Target, beta-crystallin B2: MGVIKIIVFEQENFQGRSHEFNAPCTNLKESGMEKVGSILVHSGPWIGYDQQNCKGEQFVFEKGEYPRWDSWTNSRQTDTISSIRPIKVDSQDHKIVLYENLHFTGKKIEIIDDDVPSFHAHGYKERVSSVRVQSGTWVGYQYPGYRGYQYLLEKGEYKDSSDFGAQNTQIQSVRRIRDMQWHQRGTFHPTV

Starting binder, a nanobody: QLQLVESGGGLVQAGGSMRLSCAASGTSLKGRAGWHRQAPGKQRELVARILRGVTFYDDSVKGRFTISRDNTKNTVYLQMNSLKVEDTAVYYCAAVVKFEGFRMPDNFDYWGQGTQVTVSS

Backbone model:
């Protein structure tokens, strides 16, 4: 049985009623958690969604303490998290390729064992319409510096932006997910 | 300003028990609290922490040590059972009282002066 555990609190600063989860929850409202003010991730990582059934805006929850909504998003104020699930962590090498056009075509940026806070600084100024995660688990962000909407990128292929839950094709930064081992082995660097 | 004062340390024989106390003053201890230790010649290491009843223990002390908190006394405890010579160290109380955004669970703002625990064979 899982070492995965997240505790959701009704109010900020870990106050009010709480509920512990160790498996996916498709509707937090049915668990009595209509408002989410703070989150304690004992073990993770987890992904939260502002709609039921793991739909809508995405919020990544890594091991640690989230005392207010602005701890898990910088895109806009929200106190609504309606579903959550554990993130599928691939702990091997981290290799991702992001493509300008659908179906893995057009200009691409390939990232190996590194975090990229600005695609522009690496010569990539195009949109991102498809993604191939060859290894590792990643989070894409709408803007540079890990800001704006968050897009979870688990191992696999995303043939278009709807596959990674984006309504537009703007991803300008990407980083590796922190897993249950919490950087015990340090950050990998690109081989290029 | 939060101040943390440890007490309860001293000399104990291997296999024995000891309870450390960390009294907080200046403000209410509302957030995460923890105990660290530093043996001679070693780096300081986290022993245990607690936030809202959720506890974590280092593998070396799991099953032997228990962290707890008494909010009415503004005090955090470390009950240490089945003590080993390897547990000999200065034990420090630590705390976080303000929540200003995401925080790693092993990060602490306030520290006590420490109390010596010596386990003899």
């Amino acid at each position: 049985m899982g070492v995965i555990k997240i505790i959701v609190f009704e109010q900020e600063n870990f106050q009010g009623r709480s509920h512990e989860f160790n498996a996916p929850c498709t509707n937090l409202k049915e668990s009595g958690m209509e408002k989410v003010g703070s989150i304690l991730v004992h073990s993770g990582p987890w992904i939260g969604y502002d709609q039921q059934n793991c739909k809508g805006e995405q919020f990544v929850f890594e091991k640690g303490e989230y005392p207010r909504w602005d701890s898990w998003t910088n895109s806009r104020q929200t106190d609504t998290i309606s579903s959550i699930r554990p993130i599928k962590v691939d702990s091997q090498d981290h290799k991702i390729v992001l493509y300008e056009n659908l179906h893995f075509t057009g200009k691409k940026i390939e990232i190996i064992d590194d975090d990229v806070p600005s695609f522009h600084a690496h010569g990539y100024k195009e949109r991102v319409s498809s993604v191939r995660v060859q290894s590792g688990t990643w989070v894409g962000y709408q803007y540079p510096g890990y800001r704006g909407y968050q897009y979870l990128l688990e191992k696999g292929e995303y043939k278009d932006s709807s596959d990674f839950g984006a309504q537009n094709t703007q991803i300008q930064s990407v980083r590796r997910i922190r897993d249950m081992q919490w950087h015990q082995r340090g950050t990998f660097h690109p081989t290029v | 300003q939060l101040q943390l004062v440890e007490s309860g340390g001293g000399l104990v024989q291997a296999g024995g028990s000891m309870r450390l106390s960390c009294a907080a003053s200046g403000t209410s201890l509302k957030g995460r609290a923890g105990w660290h230790r530093q043996a001679p010649g070693k780096q300081r290491e986290l022993v245990a922490r607690i936030l809202r009843g959720v506890t974590f223990y280092d593998d070396s002390v799991k099953g032997r040590f228990t962290i707890s908190r008494d909010n009415t006394k503004n005090t955090v405890y470390l009950q240490m059972n089945s003590l080993k010579v390897e547990d000999t160290a200065v034990y420090y109380c630590a705390a976080v009282v303000k929540f200003e955004g995401f925080r790693m669970p092993d990060n602490f703002d306030y520290w006590g002066q420490g109390t010596q625990v010596t386990v003899s064979s």

The site comprises strand residues Ile7, Phe9, Leu40, His42 and Gly64 to Tyr66 of the target, loop residues including Asn13, Phe14, Lys63, Pro67 and Trp182, and helical Ser71. The nanobody meets it with all three CDR loops. Numbering is sequential along each chain and follows no antibody scheme. All structures and binding outcomes described here are computed rather than measured. Each design makes one swap in the current lead, initially the starting binder.

The predicted outcome of Leu51Ile is a gain in binding. In CDR2, Leu51 rests against target Phe14, Leu40 and Glu65, and isoleucine keeps the contacts with Phe14 and Glu65. Binder Arg49 gains a salt bridge to Glu65, while binder Arg52 moves its hydrogen bond from the backbone of target Phe14 to that of Asn13 and meets Gln15. The β-branched side chain may fit this surface better. This design becomes the current lead.

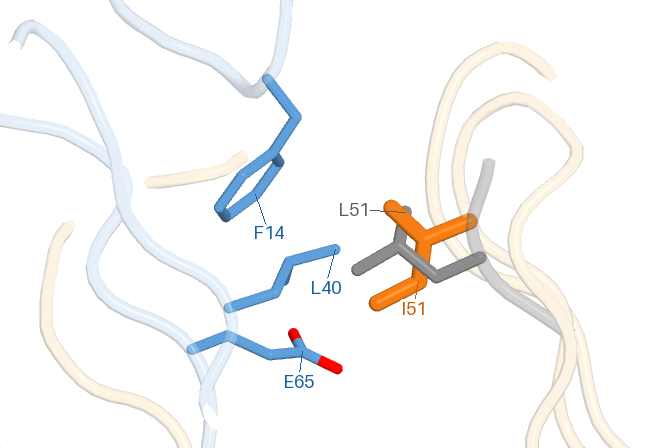
Leu51Ile beside target Phe14, Leu40 and Glu65, with the old side chain gray, the new one orange and target residues blue. Throughout, dashed lines are the polar contacts of just the one model drawn; a bond that most other predictions lack is treated as absent in the text.

Phe99Val is predicted to yield a much looser binder. In CDR3, the Phe99 ring lies against target Asn13, Phe14 and Pro67, whereas the valine variant cannot be placed reliably on the target. Valine is probably too short to span these two target loops.

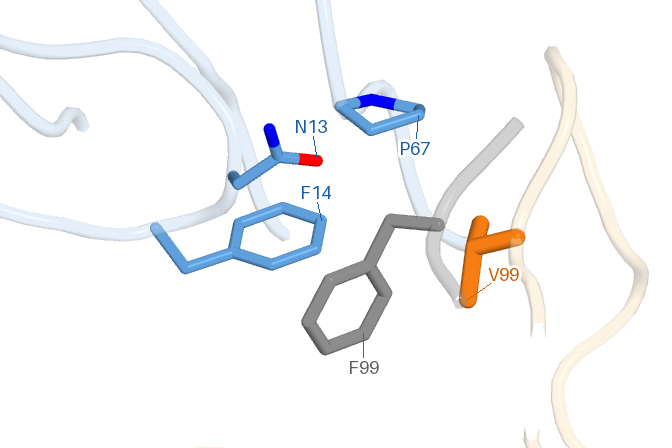
Phe99Val with target Asn13, Phe14 and Pro67.

The Phe102Gly mutant looks like a large step backward in the predictions. Phe102, also in CDR3, covers target Lys63, Gly64 and Tyr66, and no dependable binding mode emerges without it. Glycine removes the packing surface and may also loosen the loop.

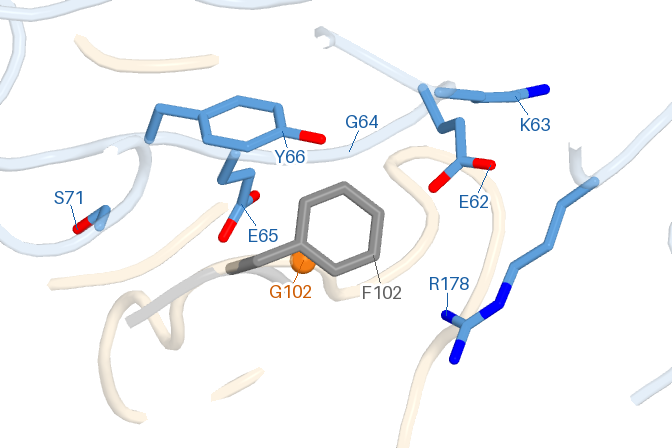
Phe102Gly with target Glu62 to Tyr66, Ser71 and Arg178.

Computed affinity following Arg32Asn turns out far lower. Arg32 in CDR1 forms a salt bridge with target Glu65. Asparagine is neutral and shorter, so it presumably cannot replace that pairing, and the binder's position becomes uncertain.

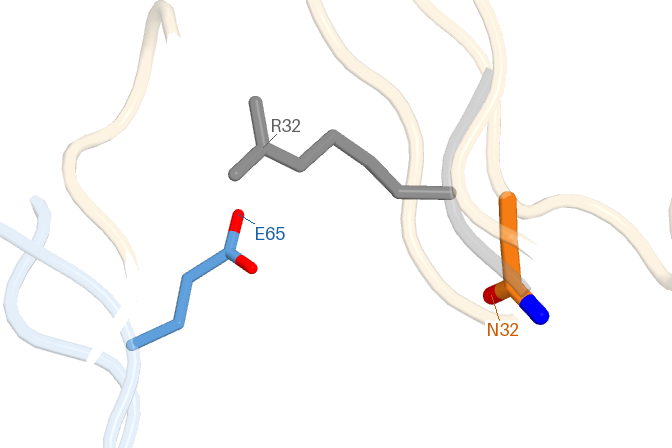
Arg32Asn with target Glu65.

The outcome of Ile51Tyr is a large loss of predicted binding. Ile51 sits against target Phe14 and Glu65, and the tyrosine variant gives no trustworthy complex. A long, rigid phenol group may be too much for a space that suits a compact aliphatic residue.

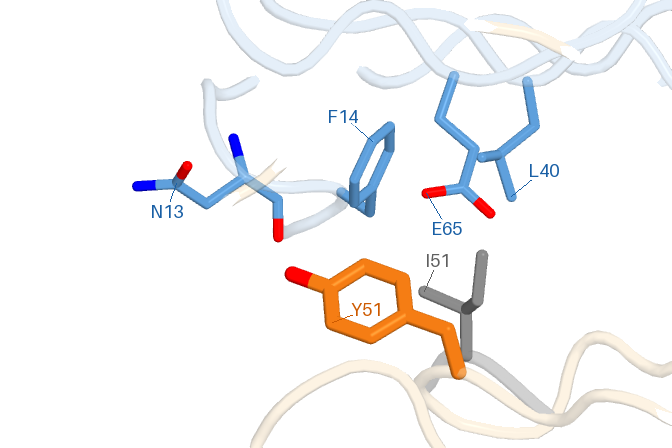
Ile51Tyr, laid onto the earlier design's pose, with target Asn13, Phe14, Leu40 and Glu65.

Phe102Val, applied to the current lead, is expected to yield a far looser binder. The ring's contacts with target Lys63, Gly64 and Tyr66 give way to an unresolved interface. Hydrophobicity alone appears insufficient, since valine is nonpolar but lacks the reach and flat face of phenylalanine.

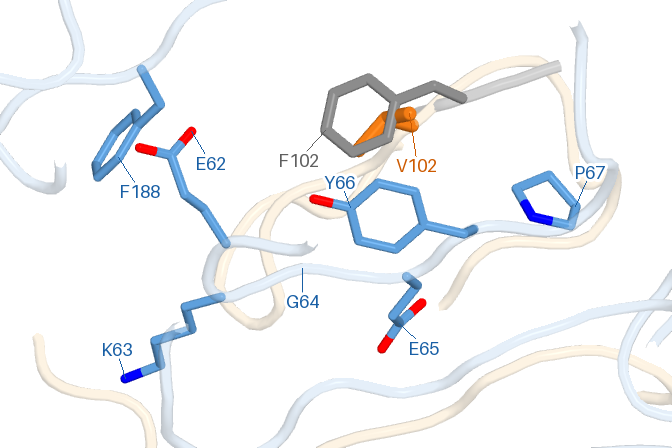
Phe102Val with target Glu62 to Pro67 and Phe188.

As modelled, the Phe102Ser mutant looks like a major setback. It finds no well-defined placement on the target. A small hydroxyl side chain probably offers little to target Tyr66 or to the Lys63–Gly64 stretch that the ring covers.

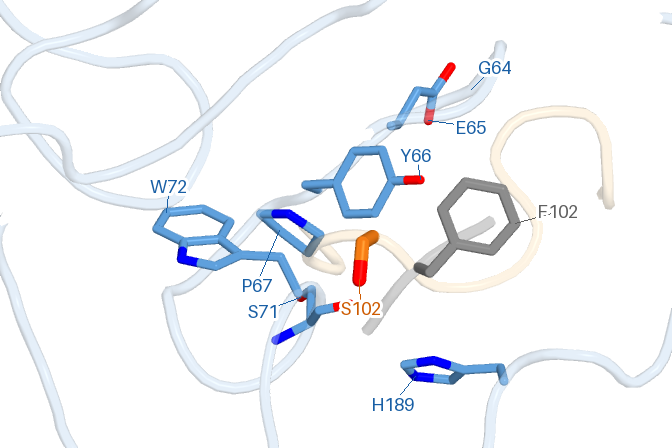
Phe102Ser, laid onto the earlier design's pose, with target Gly64 to Pro67, Ser71 and Trp72.

Predicted affinity following Phe102Lys turns out much lower. Lysine has length but no aromatic face, and it would bring a positive charge to where the ring meets target Lys63. Either could contribute, but the modelled complex is too uncertain to distinguish them.

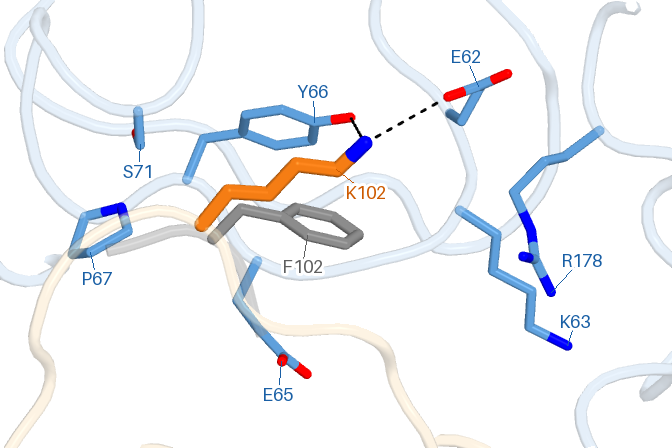
Phe102Lys with target Glu62, Lys63, Glu65, Tyr66 and Pro67.

The computed outcome of Gly101Asp is a severe loss of binding. Gly101 in CDR3 only grazes target Glu65, Pro67 and Ser71, yet aspartate leaves the binder without a reliable orientation. Its carboxylate may be repelled by Glu65, or the loop may need a backbone shape that glycine adopts most easily.

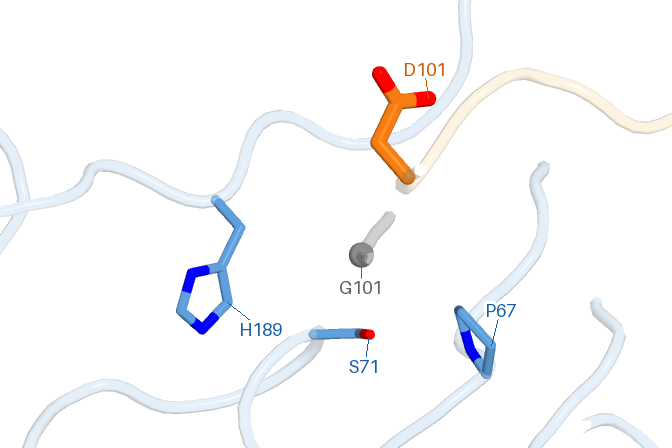
Gly101Asp with target Pro67, Ser71 and His189.

Arg52Leu yields a binder predicted to be far looser. Arg52 in CDR2 hydrogen-bonds to the backbone of target Asn13 and leans on Gln15, whereas no credible interface forms with leucine. One possibility is that a bulky nonpolar group is poorly tolerated against this loop's polar groups.

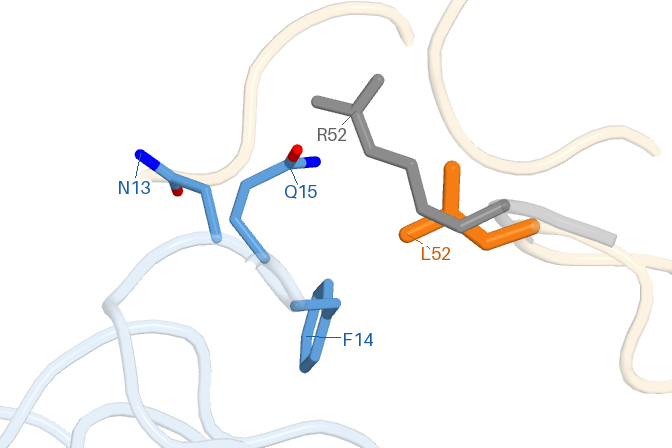
Arg52Leu with target Asn13, Phe14 and Gln15.

The Arg32Lys mutant looks like a large improvement in predicted binding. Lysine keeps the salt bridge to target Glu65 and also packs against that residue. Meanwhile, the hydrogen bond from binder Arg52 returns from target Asn13 to the Phe14 backbone. Taken with the asparagine result, this suggests that position 32 needs a positive charge and that the slimmer ammonium group fits better than guanidinium. The current lead now carries Leu51Ile/Arg32Lys.

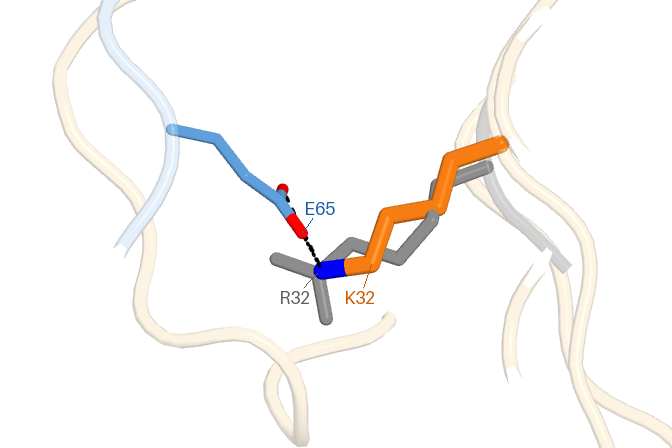
Arg32Lys with target Glu65.

Modelled affinity following Gly101Ile turns out lower. Despite its bulk, isoleucine makes only the same marginal contact with target Glu65, Pro67 and Ser71. Binder Phe56 reaches target Leu40, and the bond from binder Arg52 switches to the target Asn13 backbone. These changes do not clearly explain the loss, but a loop that prefers glycine would account for both swaps at this position.

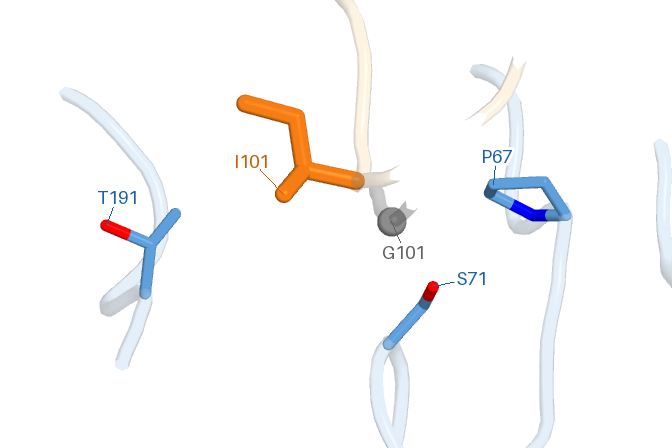
Gly101Ile with target Pro67, Ser71 and Thr191.

The expected outcome of Phe102Asp is a steep loss of binding. A short, charged group replaces the ring lying on target Lys63, Gly64 and Tyr66, and the binding mode becomes indeterminate. Nearby target Glu62 and Glu65 may repel it, although loss of the ring is the simpler explanation shared by every swap here.

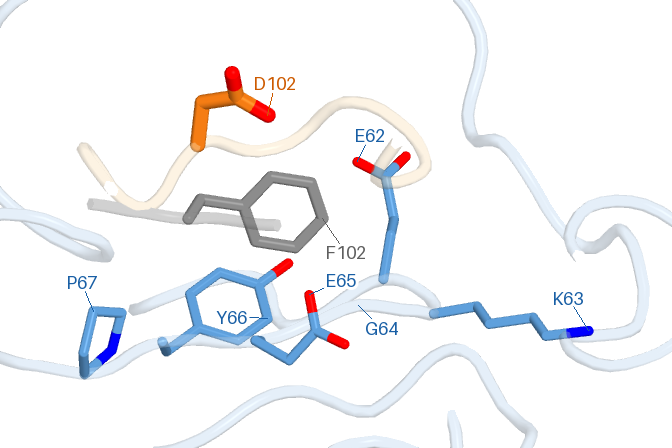
Phe102Asp with target Glu62 to Pro67.

Ile51Leu, which restores the starting residue, is predicted to yield a looser binder. In the current lead Ile51 touches target Leu40 as well as Phe14 and Glu65, and leucine touches the same residues. The contacts therefore do not explain the difference, but the preference for isoleucine holds with either arginine or lysine at binder position 32.

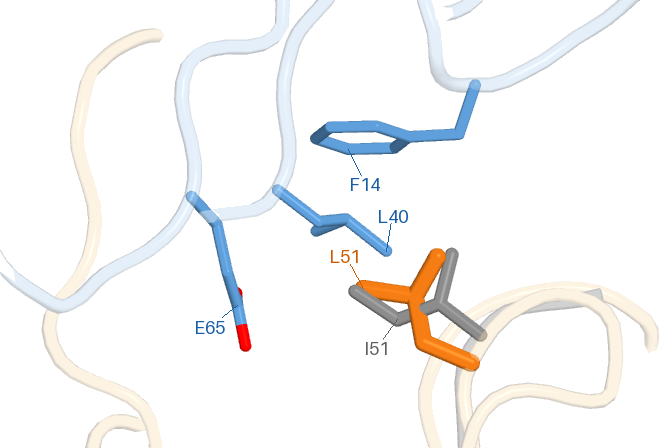
Ile51Leu with target Phe14, Leu40 and Glu65.

The Ile51Asn mutant looks like a large step backward in computed binding. Packing against target Phe14, Leu40 and Glu65 gives way to a poorly determined complex. Asparagine is close to isoleucine in size, so the likely problem is a polar amide against the hydrophobic Phe14 and Leu40.

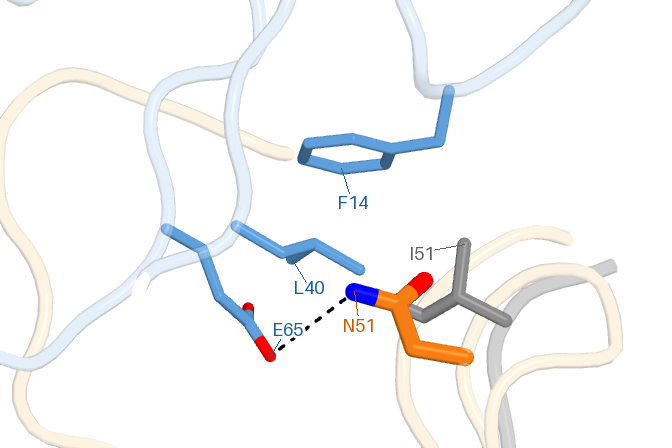
Ile51Asn with target Phe14, Leu40 and Glu65.

Predicted affinity following Arg52Gly turns out higher. Arginine hydrogen-bonds to the target Phe14 backbone and to Gln15, whereas glycine merely brushes Phe9 and Phe14. The binder shifts, however: its Val54 exchanges target Leu40 for Phe9, and its Phe56 settles onto target Ile7 and Leu40. Removing the side chain may let CDR2 seat on this hydrophobic patch in a way that neither arginine nor leucine allows. The swap is carried into the current lead.

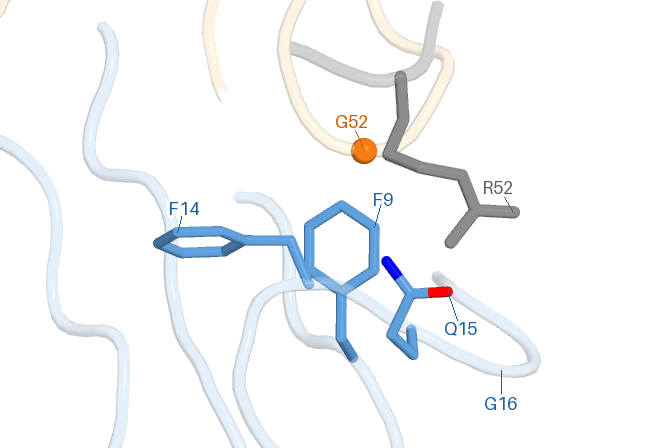
Arg52Gly with target Phe9, Phe14, Gln15 and Gly16.

The modelled outcome of Pro105Leu is a loss of binding. Pro105 in CDR3 rests on target Lys63 and Gly64, and leucine extends this to His42 and Glu65. Binder Val54 also gains target Ile7 and Leu40, but binder Arg49 loses its salt bridge to Glu65 and binder Phe56 leaves Ile7. The added packing apparently does not repay those losses, or perhaps the loss of proline's rigidity.

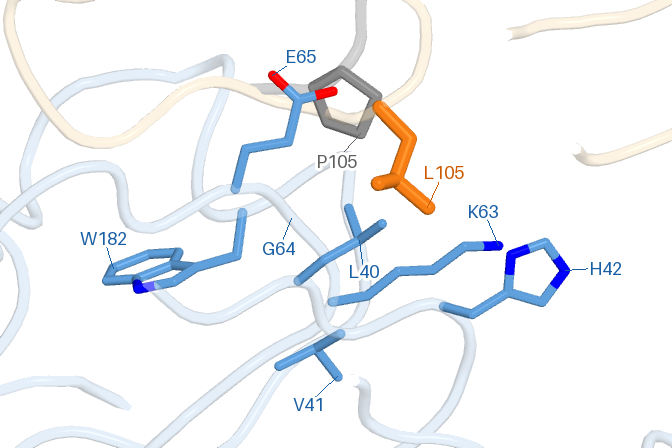
Pro105Leu with target Leu40 to His42, Lys63 to Glu65 and Trp182.

Met104Tyr is predicted to yield a binder about equivalent to the current lead. Both side chains lie against target Trp182 from CDR3, suggesting that a flexible thioether and an aromatic ring serve similarly there. Methionine is retained.

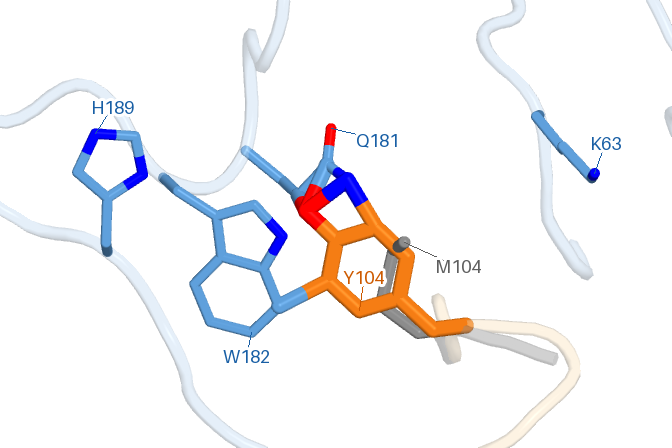
Met104Tyr with target Lys63, Gln181, Trp182 and His189.

The best design overall is Arg32Lys/Leu51Ile/Arg52Gly, which has a confidently modelled interface and is predicted to bind far better than the start.

Its sequence: QLQLVESGGGLVQAGGSMRLSCAASGTSLKGKAGWHRQAPGKQRELVARIIGGVTFYDDSVKGRFTISRDNTKNTVYLQMNSLKVEDTAVYYCAAVVKFEGFRMPDNFDYWGQGTQVTVSS

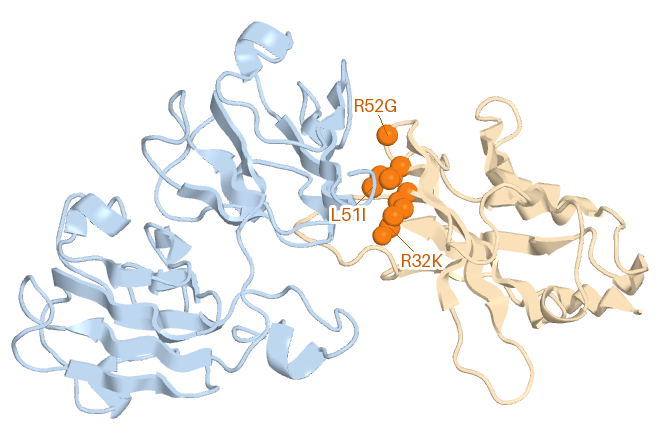
The whole final complex, with the target pale blue, the binder pale orange and the side chains that differ from the start as orange spheres.

The predictions favor a binder that surrounds target Glu65 with polar partners and packs the surfaces on either side. Binder Lys32 and Arg49 supply salt bridges to Glu65, with lysine preferred at position 32, and Arg103 pairs with it backbone to backbone. In CDR2, they favor a compact β-branched hydrophobe at position 51, against target Phe14 and Leu40, and glycine at 52. With these in place, binder Val54 and Phe56, which are not themselves varied, cover target Phe9, Ile7, Leu40 and His42.

In CDR3, the predictions favor phenylalanine at 99, against target Phe14 and Pro67, and at 102, against target Lys63, Gly64 and Tyr66. Glycine is preferred at 101 and proline at 105, while 104 accepts methionine or tyrosine. The changes to avoid are removing either phenylalanine ring, neutralizing position 32, placing a polar or oversized residue at 51 or leucine at 52, and adding bulk at 101 or 105.